The starting design is a 79-residue minibinder that lays two helices across the strands, loops and a short helical stretch of desulfoferrodoxin from a bacterium of the Terrabacteria group.

Target sequence: MAKFYRCKECGNIVGLVNEGGGTLTCCGSAMEELIPNTQEGVATEKHIPLVHEENGKVYVQVGAVLHPMVEDHYIEWVYLLTDQGAQRKILKPGMEPKVVFQIAENEVVLEVLAYCNKHGLWAAKLD

Starting binder: QEEYYTKEEMEEVVEILKNLVEYIKKVGSPKKKNYMIENTKRIIESILNDGEFKSEDPKVTEDIKERLRGLYEELKKLQ

On binder helix 1, Val13, Leu17, Leu20 and Tyr23 meet target Val65, Ala64, Leu50 and His52, respectively. Helix 2 runs from the target's C-terminal residues, Lys125 to Asp127, past its Ile48 to its Thr44 and Glu45. Two binder loop residues, Tyr5 and Phe53, close around target Val65. Every structure and every change in binding described here is computed, and none has been confirmed by measurement. All swaps are in the binder, and each trial builds on the best design so far, the working design.

Trial 1 combines L17A, Y23R and I47T. Leu17 rests on target Ala64 and Ile47 on target Glu45, while Tyr23 lies against target His52 and hydrogen-bonds to the backbone of target Glu53. Compared with the working design, the swaps produce far looser predicted binding. No reliable pose emerges, perhaps because three separate supports change at once.

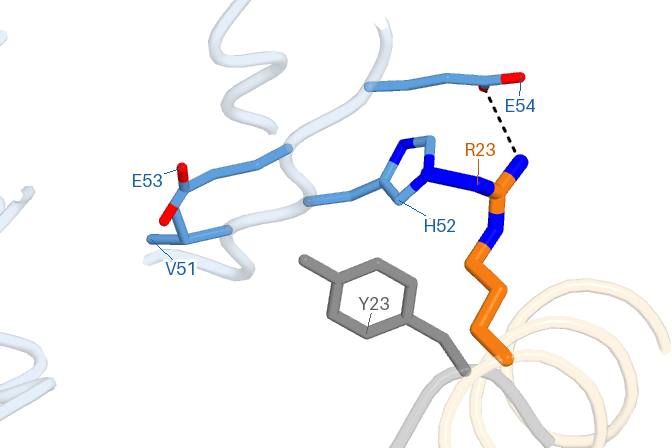
Y23R is shown by target His52 and Glu53, with the old side chain gray, the new one orange and target residues blue. Here and below, any dashes link polar atoms that lie close in one sampled model; only those that persist from model to model count as bonds in the text.

Trial 2 pairs Y23H, at that same tyrosine, with D50E, where the aspartate sits close to the like charge of target Glu45. Set against the working design, the variant is a weaker binder in the prediction. Neither new residue keeps a stable contact, and binder Met36 leaves target Leu126. Histidine is probably too short to make the tyrosine's hydrogen bond.

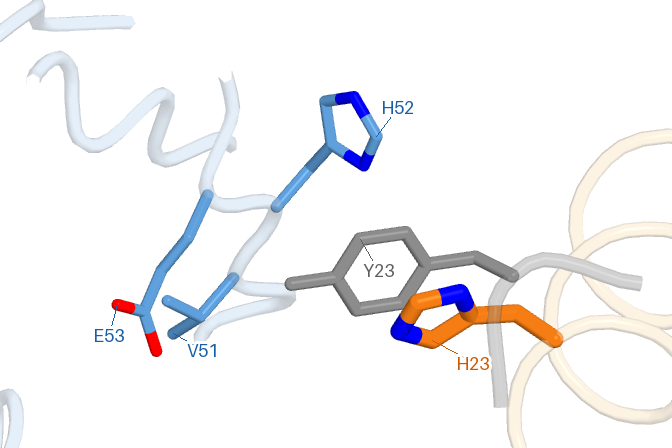
Y23H is shown beside target Val51, His52 and Glu53.

Trial 3 makes Y35S and I43L. Tyr35 covers target Lys125 to Asp127 and hydrogen-bonds to that lysine; Ile43 contacts target Glu45 and Ile48. With these swaps, predicted binding weakens sharply. Ser35 bonds to the backbone of target Lys125 but offers none of the ring's packing, and Leu43 trades target Ile48 for Thr44. Either loss of nonpolar contact could contribute.

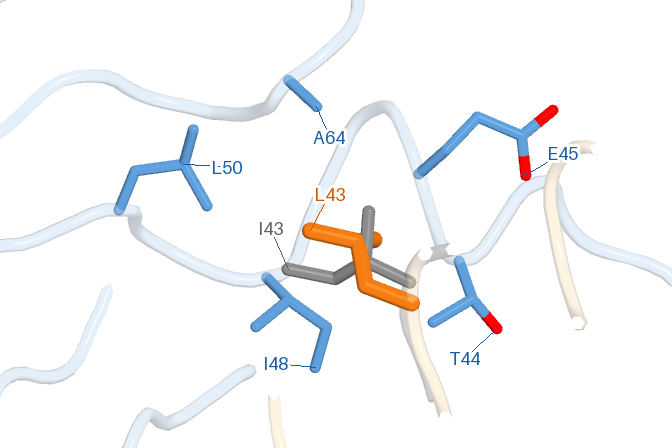
I43L is shown among target Thr44, Glu45 and Ile48.

Trial 4 replaces both of those tyrosines, through Y23R and Y35L, and adds S46Y at a serine that hydrogen-bonds to target Thr44 and Glu45. In terms of predicted binding, this is a long step backward. Arg23 gains a salt bridge to target Glu54 but lacks the backbone bond, Leu35 lets go of target Lys125, and Tyr46 reaches target Ile48. The whole binder shifts, possibly to accommodate the bulk at position 46.

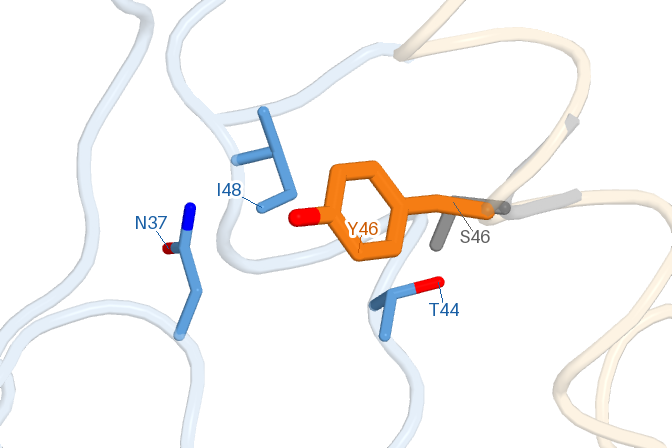
S46Y is shown near target Thr44 and Ile48, with the old binder laid onto the new pose.

Trial 5 tries I16L and R42Q, at residues that only graze the surface, near target Leu50 and Thr44 respectively. The prediction is no gain, no loss. Leu16 settles against target Leu50 and Ala64, while Gln42 stays marginal. The extra packing apparently adds little, and neither swap is kept.

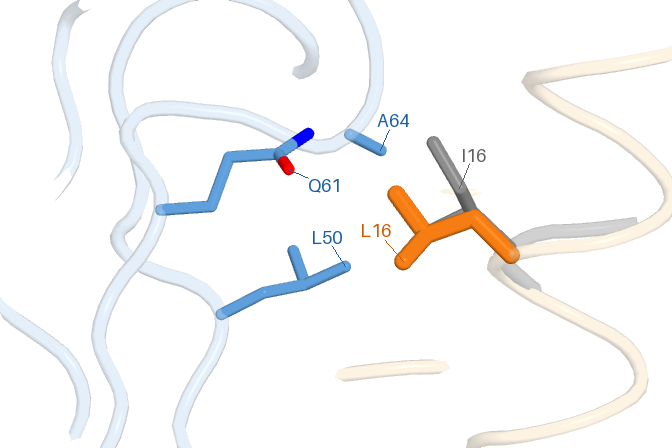
I16L is shown facing target Leu50, Gln61 and Ala64.

Trial 6 brings M36A and N39Q. Met36 leans on target Leu126, and Asn39 hydrogen-bonds to the backbone of target Lys125. It seems from the model that this variant binds far less strongly. Ala36 falls short of the target, while Gln39 bonds instead to the backbone of target Ala123. Side-chain length may matter at both positions, since packing and hydrogen bonds each need the proper reach.

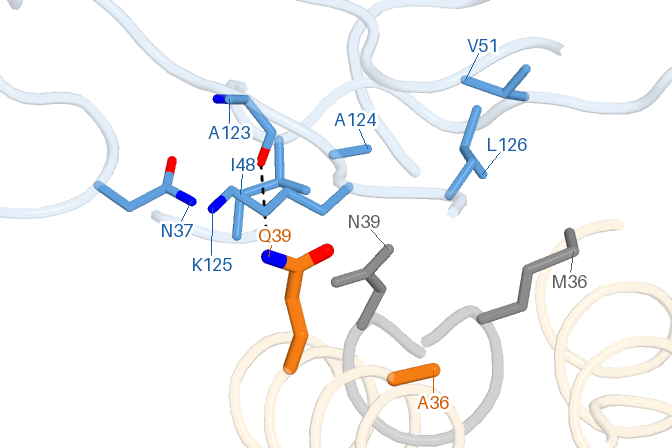
N39Q and M36A are shown with target Ile48 and Ala123 to Leu126.

Trial 7 introduces N39F, R42L and S46K, replacing the hydrogen-bonding Asn39 and Ser46 along with the peripheral Arg42. Compared with the working design, this produces much looser modelled binding. Phe39 touches target Ile48 and Lys46 lies along target Thr44 and Glu45, but neither forms a hydrogen bond, and Leu42 makes no lasting contact. Nonpolar contact looks like a poor substitute for the backbone bond of Asn39.

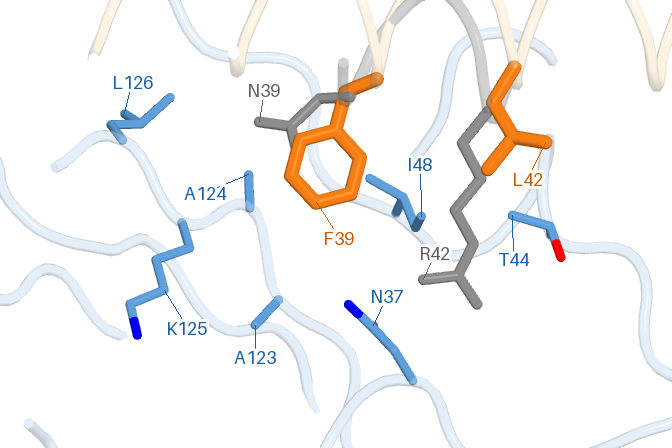
N39F and R42L are shown with target Thr44, Ile48 and Lys125.

Trial 8 combines K32N, I43Y and I47K. Lys32 forms a salt bridge with target Glu53, and both isoleucines press against target Glu45. The variant is predicted to be a much weaker binder than the working design. It cannot be placed with confidence, so the lost charge pair and crowding near target Glu45 are only guesses at the cause.

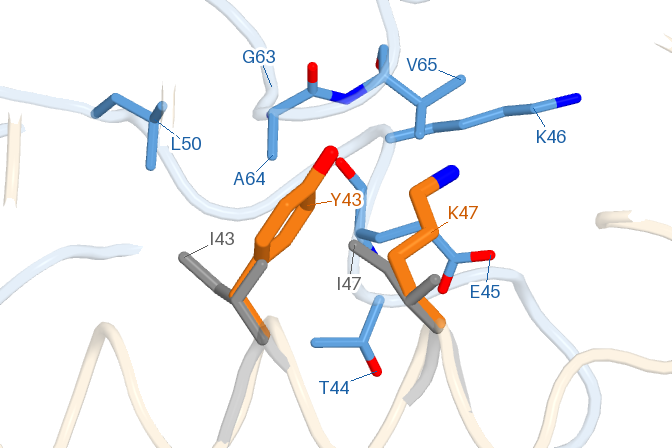
I43Y and I47K are shown near target Glu45, Leu50 and Val65, with the variant laid onto the earlier pose.

Trial 9 makes Y4F, K32R and Y35R. Tyr4 has no regular partner, Lys32 pairs with target Glu53, and Tyr35 covers the target's tail. With these swaps, predicted binding holds steady. Phe4 stays uninvolved, and Arg32 keeps the bridge while adding a bond to the backbone of target Val109. Arg35 still covers the tail, though near the positive charge of target Lys125. Gains and costs may cancel, and the working design is unchanged.

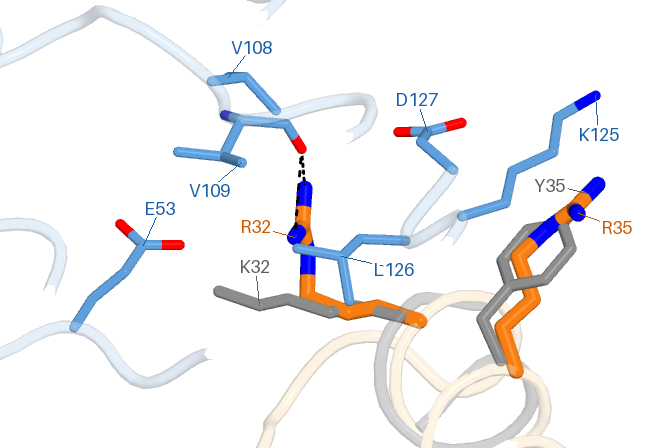
Y35R and K32R are shown with target Glu53, Val109 and Lys125 to Asp127.

Trial 10 tests I16H, I47K and D50M. Ile16 skims target Leu50, Gln61 and Ala64, while Ile47 and Asp50 both touch target Glu45. For predicted binding, this is a large step backward, and no dependable pose is found. Removing an acid and adding a base beside a glutamate sounds attractive, but charge alone is apparently a poor guide here.

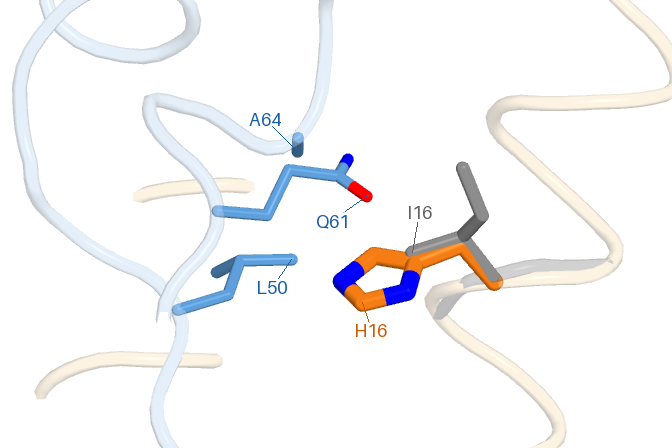
I16H is shown by target Leu50, Gln61 and Ala64, with the variant laid onto the earlier pose.

Trial 11 joins Y23N, K31Y and D50F. Tyr23 engages target His52 and Glu53, Lys31 pairs with target Asp127, and Asp50 adjoins target Glu45. This one is a drop, predicted to bind far worse. Phe50 finds target Gly41 to Ala43, but Asn23 and Tyr31 both disengage, as does binder Met36. The new patch probably cannot repay those losses at the other end of the interface.

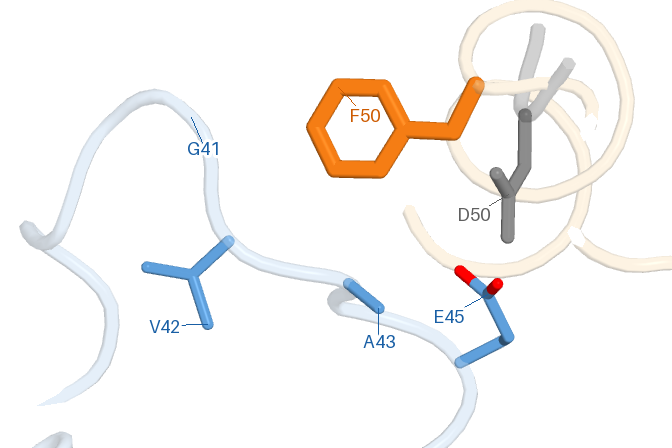
D50F is shown beside target Gly41, Val42, Ala43 and Glu45.

Trial 12 makes L20Y and Y35N. Leu20 sits on target Leu50, and Tyr35 spans target Lys125 to Asp127. It seems from the prediction that the variant binds more strongly, and it becomes the working design. Tyr20 keeps the old contact, extends to target Val51 and hydrogen-bonds to its backbone. Asn35 touches target Leu126 and bonds to that backbone, and binder Arg42 now meets target Thr44. Satisfying exposed main-chain groups is a plausible source of the gain, though neither swap can be credited alone.

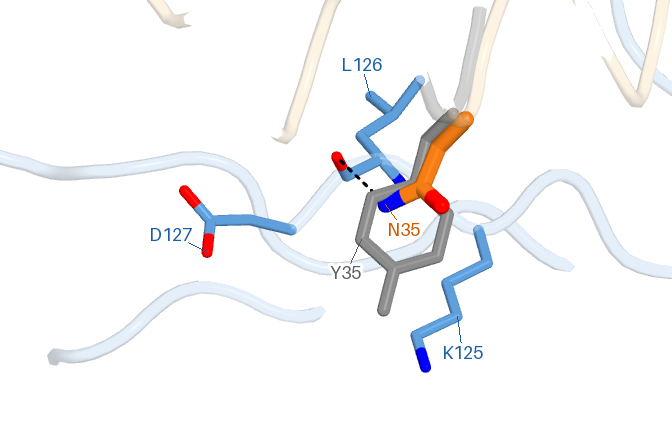
Y35N is shown against target Lys125, Leu126 and Asp127.

Trial 13 applies Y20R to the new tyrosine on target Leu50 and Val51, together with D50E near target Glu45. Compared with the working design, this produces far looser computed binding. Arg20 retains the backbone bond but loses the packing on target Val51, and Glu50 only brushes target Val42. The ring may matter beyond its hydrogen bond, although D50E is also present in the weaker variant of trial 2.

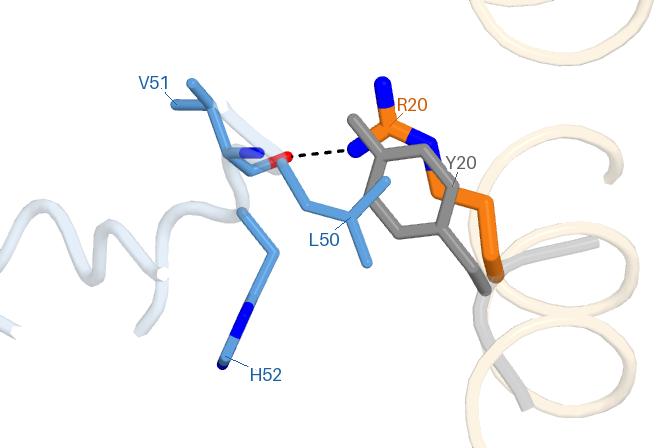
Y20R is shown over target Leu50, Val51 and His52.

Trial 14 makes K31R, K32R and E52D. The lysines form salt bridges with target Asp127 and Glu53, respectively, and binder Glu52 has no consistent contact. Set against the working design, the variant is predicted to be an equivalent binder, and it is not adopted. Both bridges survive, Arg32 also reaches target Asp127 and Val109, and Asp52 remains idle. Either positive side chain seems to serve, perhaps because water competes for the extra polar contacts.

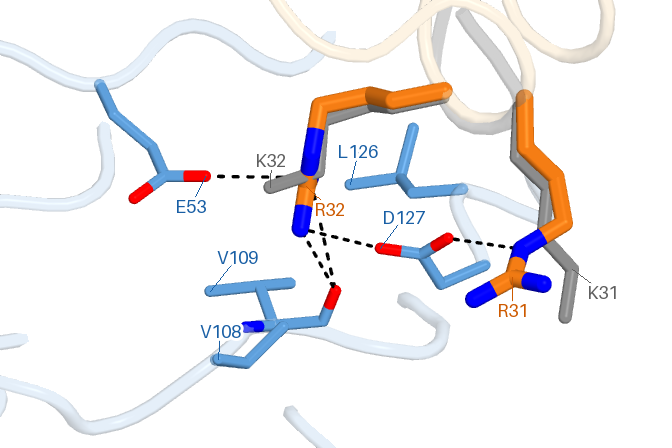
K32R and K31R are shown with target Glu53, Val109 and Asp127.

Trial 15 pairs Y5F with M36D, at residues resting on target Val65 and Leu126, respectively. With these swaps, modelled binding weakens greatly. Phe5 preserves its contact, whereas Asp36 hardly reaches the leucine. The likelier cause is a short, charged side chain in place of a hydrophobic one.

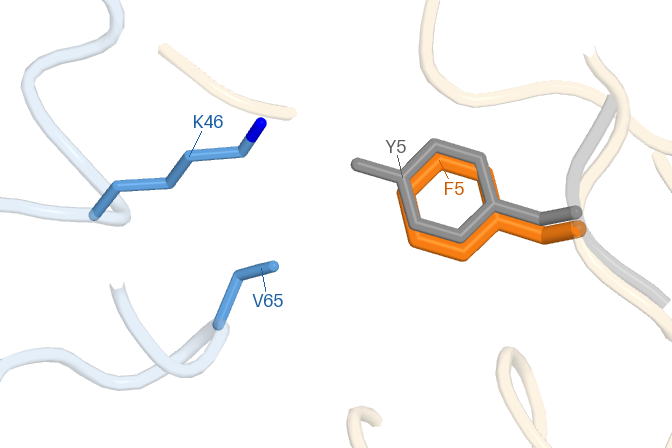
Y5F is shown near target Lys46 and Val65.

Trial 16 introduces V13F, Y23W and D50F. Val13 touches target Val65, Tyr23 holds target His52 and Glu53, and Asp50 lies near target Glu45. In predicted binding, this is a major step backward. Phe13 spreads onto target Glu45 and Ala64, and Phe50 finds no stable partner. Trp23 still lies on target His52 but lacks the backbone bond, which suggests that the tyrosine's hydroxyl matters.

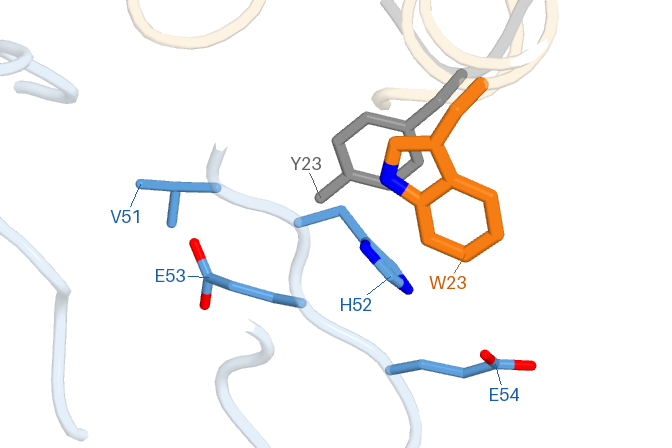
Y23W is shown alongside target His52, Glu53 and Glu54.

Trial 17 shortens three side chains with I16V, S46G and I47A. Ile16 grazes the patch around target Leu50, Ser46 touches target Thr44 and hydrogen-bonds to target Glu45, and Ile47 leans on that glutamate. This one is a keeper, predicted to bind better, and all three swaps enter the working design. Val16 and Gly46 make only glancing contact, but Ala47 stays against target Glu45 and now hydrogen-bonds to it through its own backbone. Binder Val13, Asn35 and Asn39 also gain packing. Smaller side chains may let the helices seat more closely, though their separate effects are unresolved.

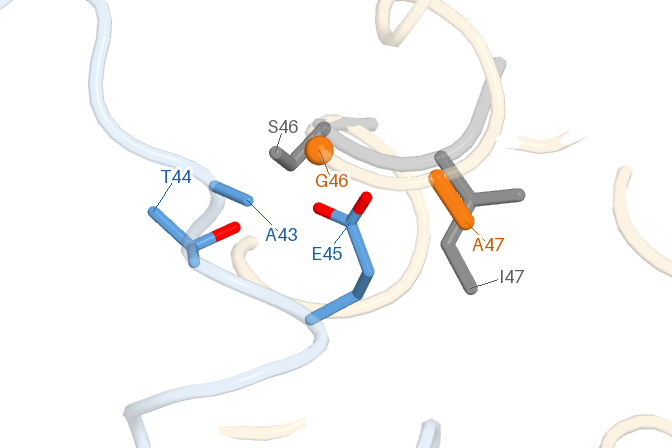
S46G and I47A are shown beside target Ala43, Thr44 and Glu45.

Trial 18 makes Y20V, G46N and D50Y. Tyr20 holds target Leu50 and Val51, Gly46 skims target Thr44 and Glu45, and Asp50 touches the same glutamate. The variant seems, by the calculation, to bind far less strongly. There is no trustworthy pose to inspect, but valine cannot supply the tyrosine's hydrogen bond, and asparagine may crowd position 46.

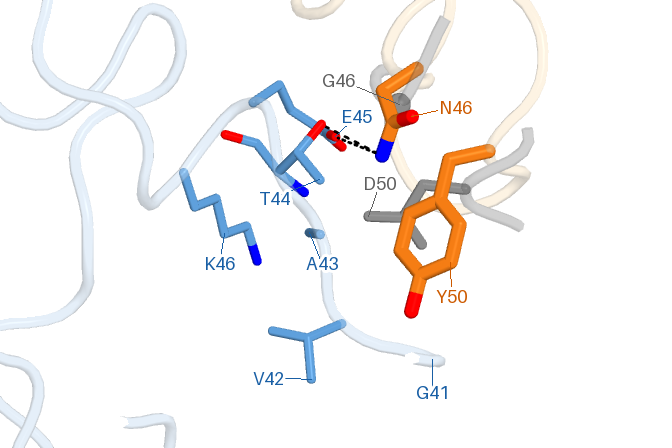
G46N and D50Y are shown with target Gly41 to Lys46.

Trial 19 combines N39E and I43Y. Asn39 touches target Ala124 and bonds to the backbone of target Lys125, while Ile43 rests on target Glu45 and Ile48. Compared with the working design, the pair produces far looser predicted binding. Tyr43 reaches target Leu50 and Ala64 and bonds to the backbone of target Pro49, but Glu39 scarcely makes contact, and binder Asn35 loses its backbone bond. Glutamate's side chain cannot donate a hydrogen bond as asparagine's does, and the larger ring may also lever helix 2 away from the target's tail.

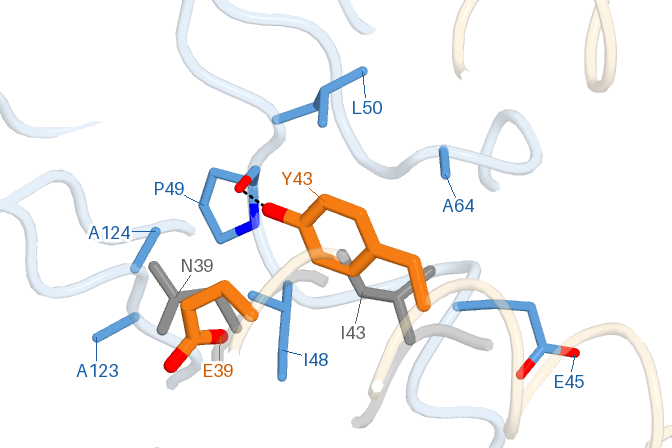
I43Y and N39E are shown among target Ile48, Pro49, Leu50 and Ala123.

The best design overall comes from trial 17 and carries I16V, L20Y, Y35N, S46G and I47A. It is predicted to bind far better than the start, and its interface is modelled with confidence.

Final binder: QEEYYTKEEMEEVVEVLKNYVEYIKKVGSPKKKNNMIENTKRIIEGALNDGEFKSEDPKVTEDIKERLRGLYEELKKLQ

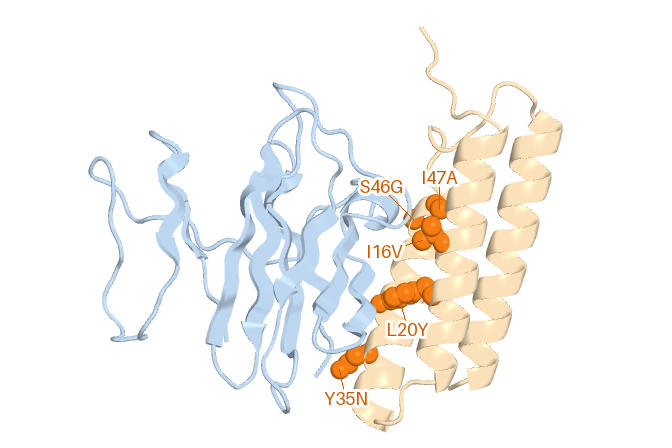
The whole final complex is shown with the target pale blue, the binder pale orange and the side chains that differ from the start as orange spheres.

The predictions favor a binder that hydrogen-bonds to this target's exposed backbone and packs closely around those bonds. That means tyrosines at binder positions 20 and 23, reaching target Val51 and Glu53, and asparagines at 35 and 39, reaching target Leu126 and Lys125, although position 35 accepts some variety. Hydrophobic support comes from Met36 on target Leu126, Ile43 on target Ile48, and the binder's Tyr5, Val13, Leu17 and Phe53 around target Ala64 and Val65. Small residues are favored at binder positions 46 and 47, facing target Thr44 and Glu45. Either lysine or arginine serves at 31 and 32, opposite target Asp127 and Glu53.

The predictions disfavor replacing the binder's Tyr20, Tyr23, Met36, Asn39 or Ile43, and putting bulky or positively charged side chains at 46 and 47. Every variant that replaces binder Asp50 also fares worse, despite its like charge with target Glu45, and the contacts do not explain why. Because the swaps always come in groups, these preferences are firmer as a pattern than at any single position.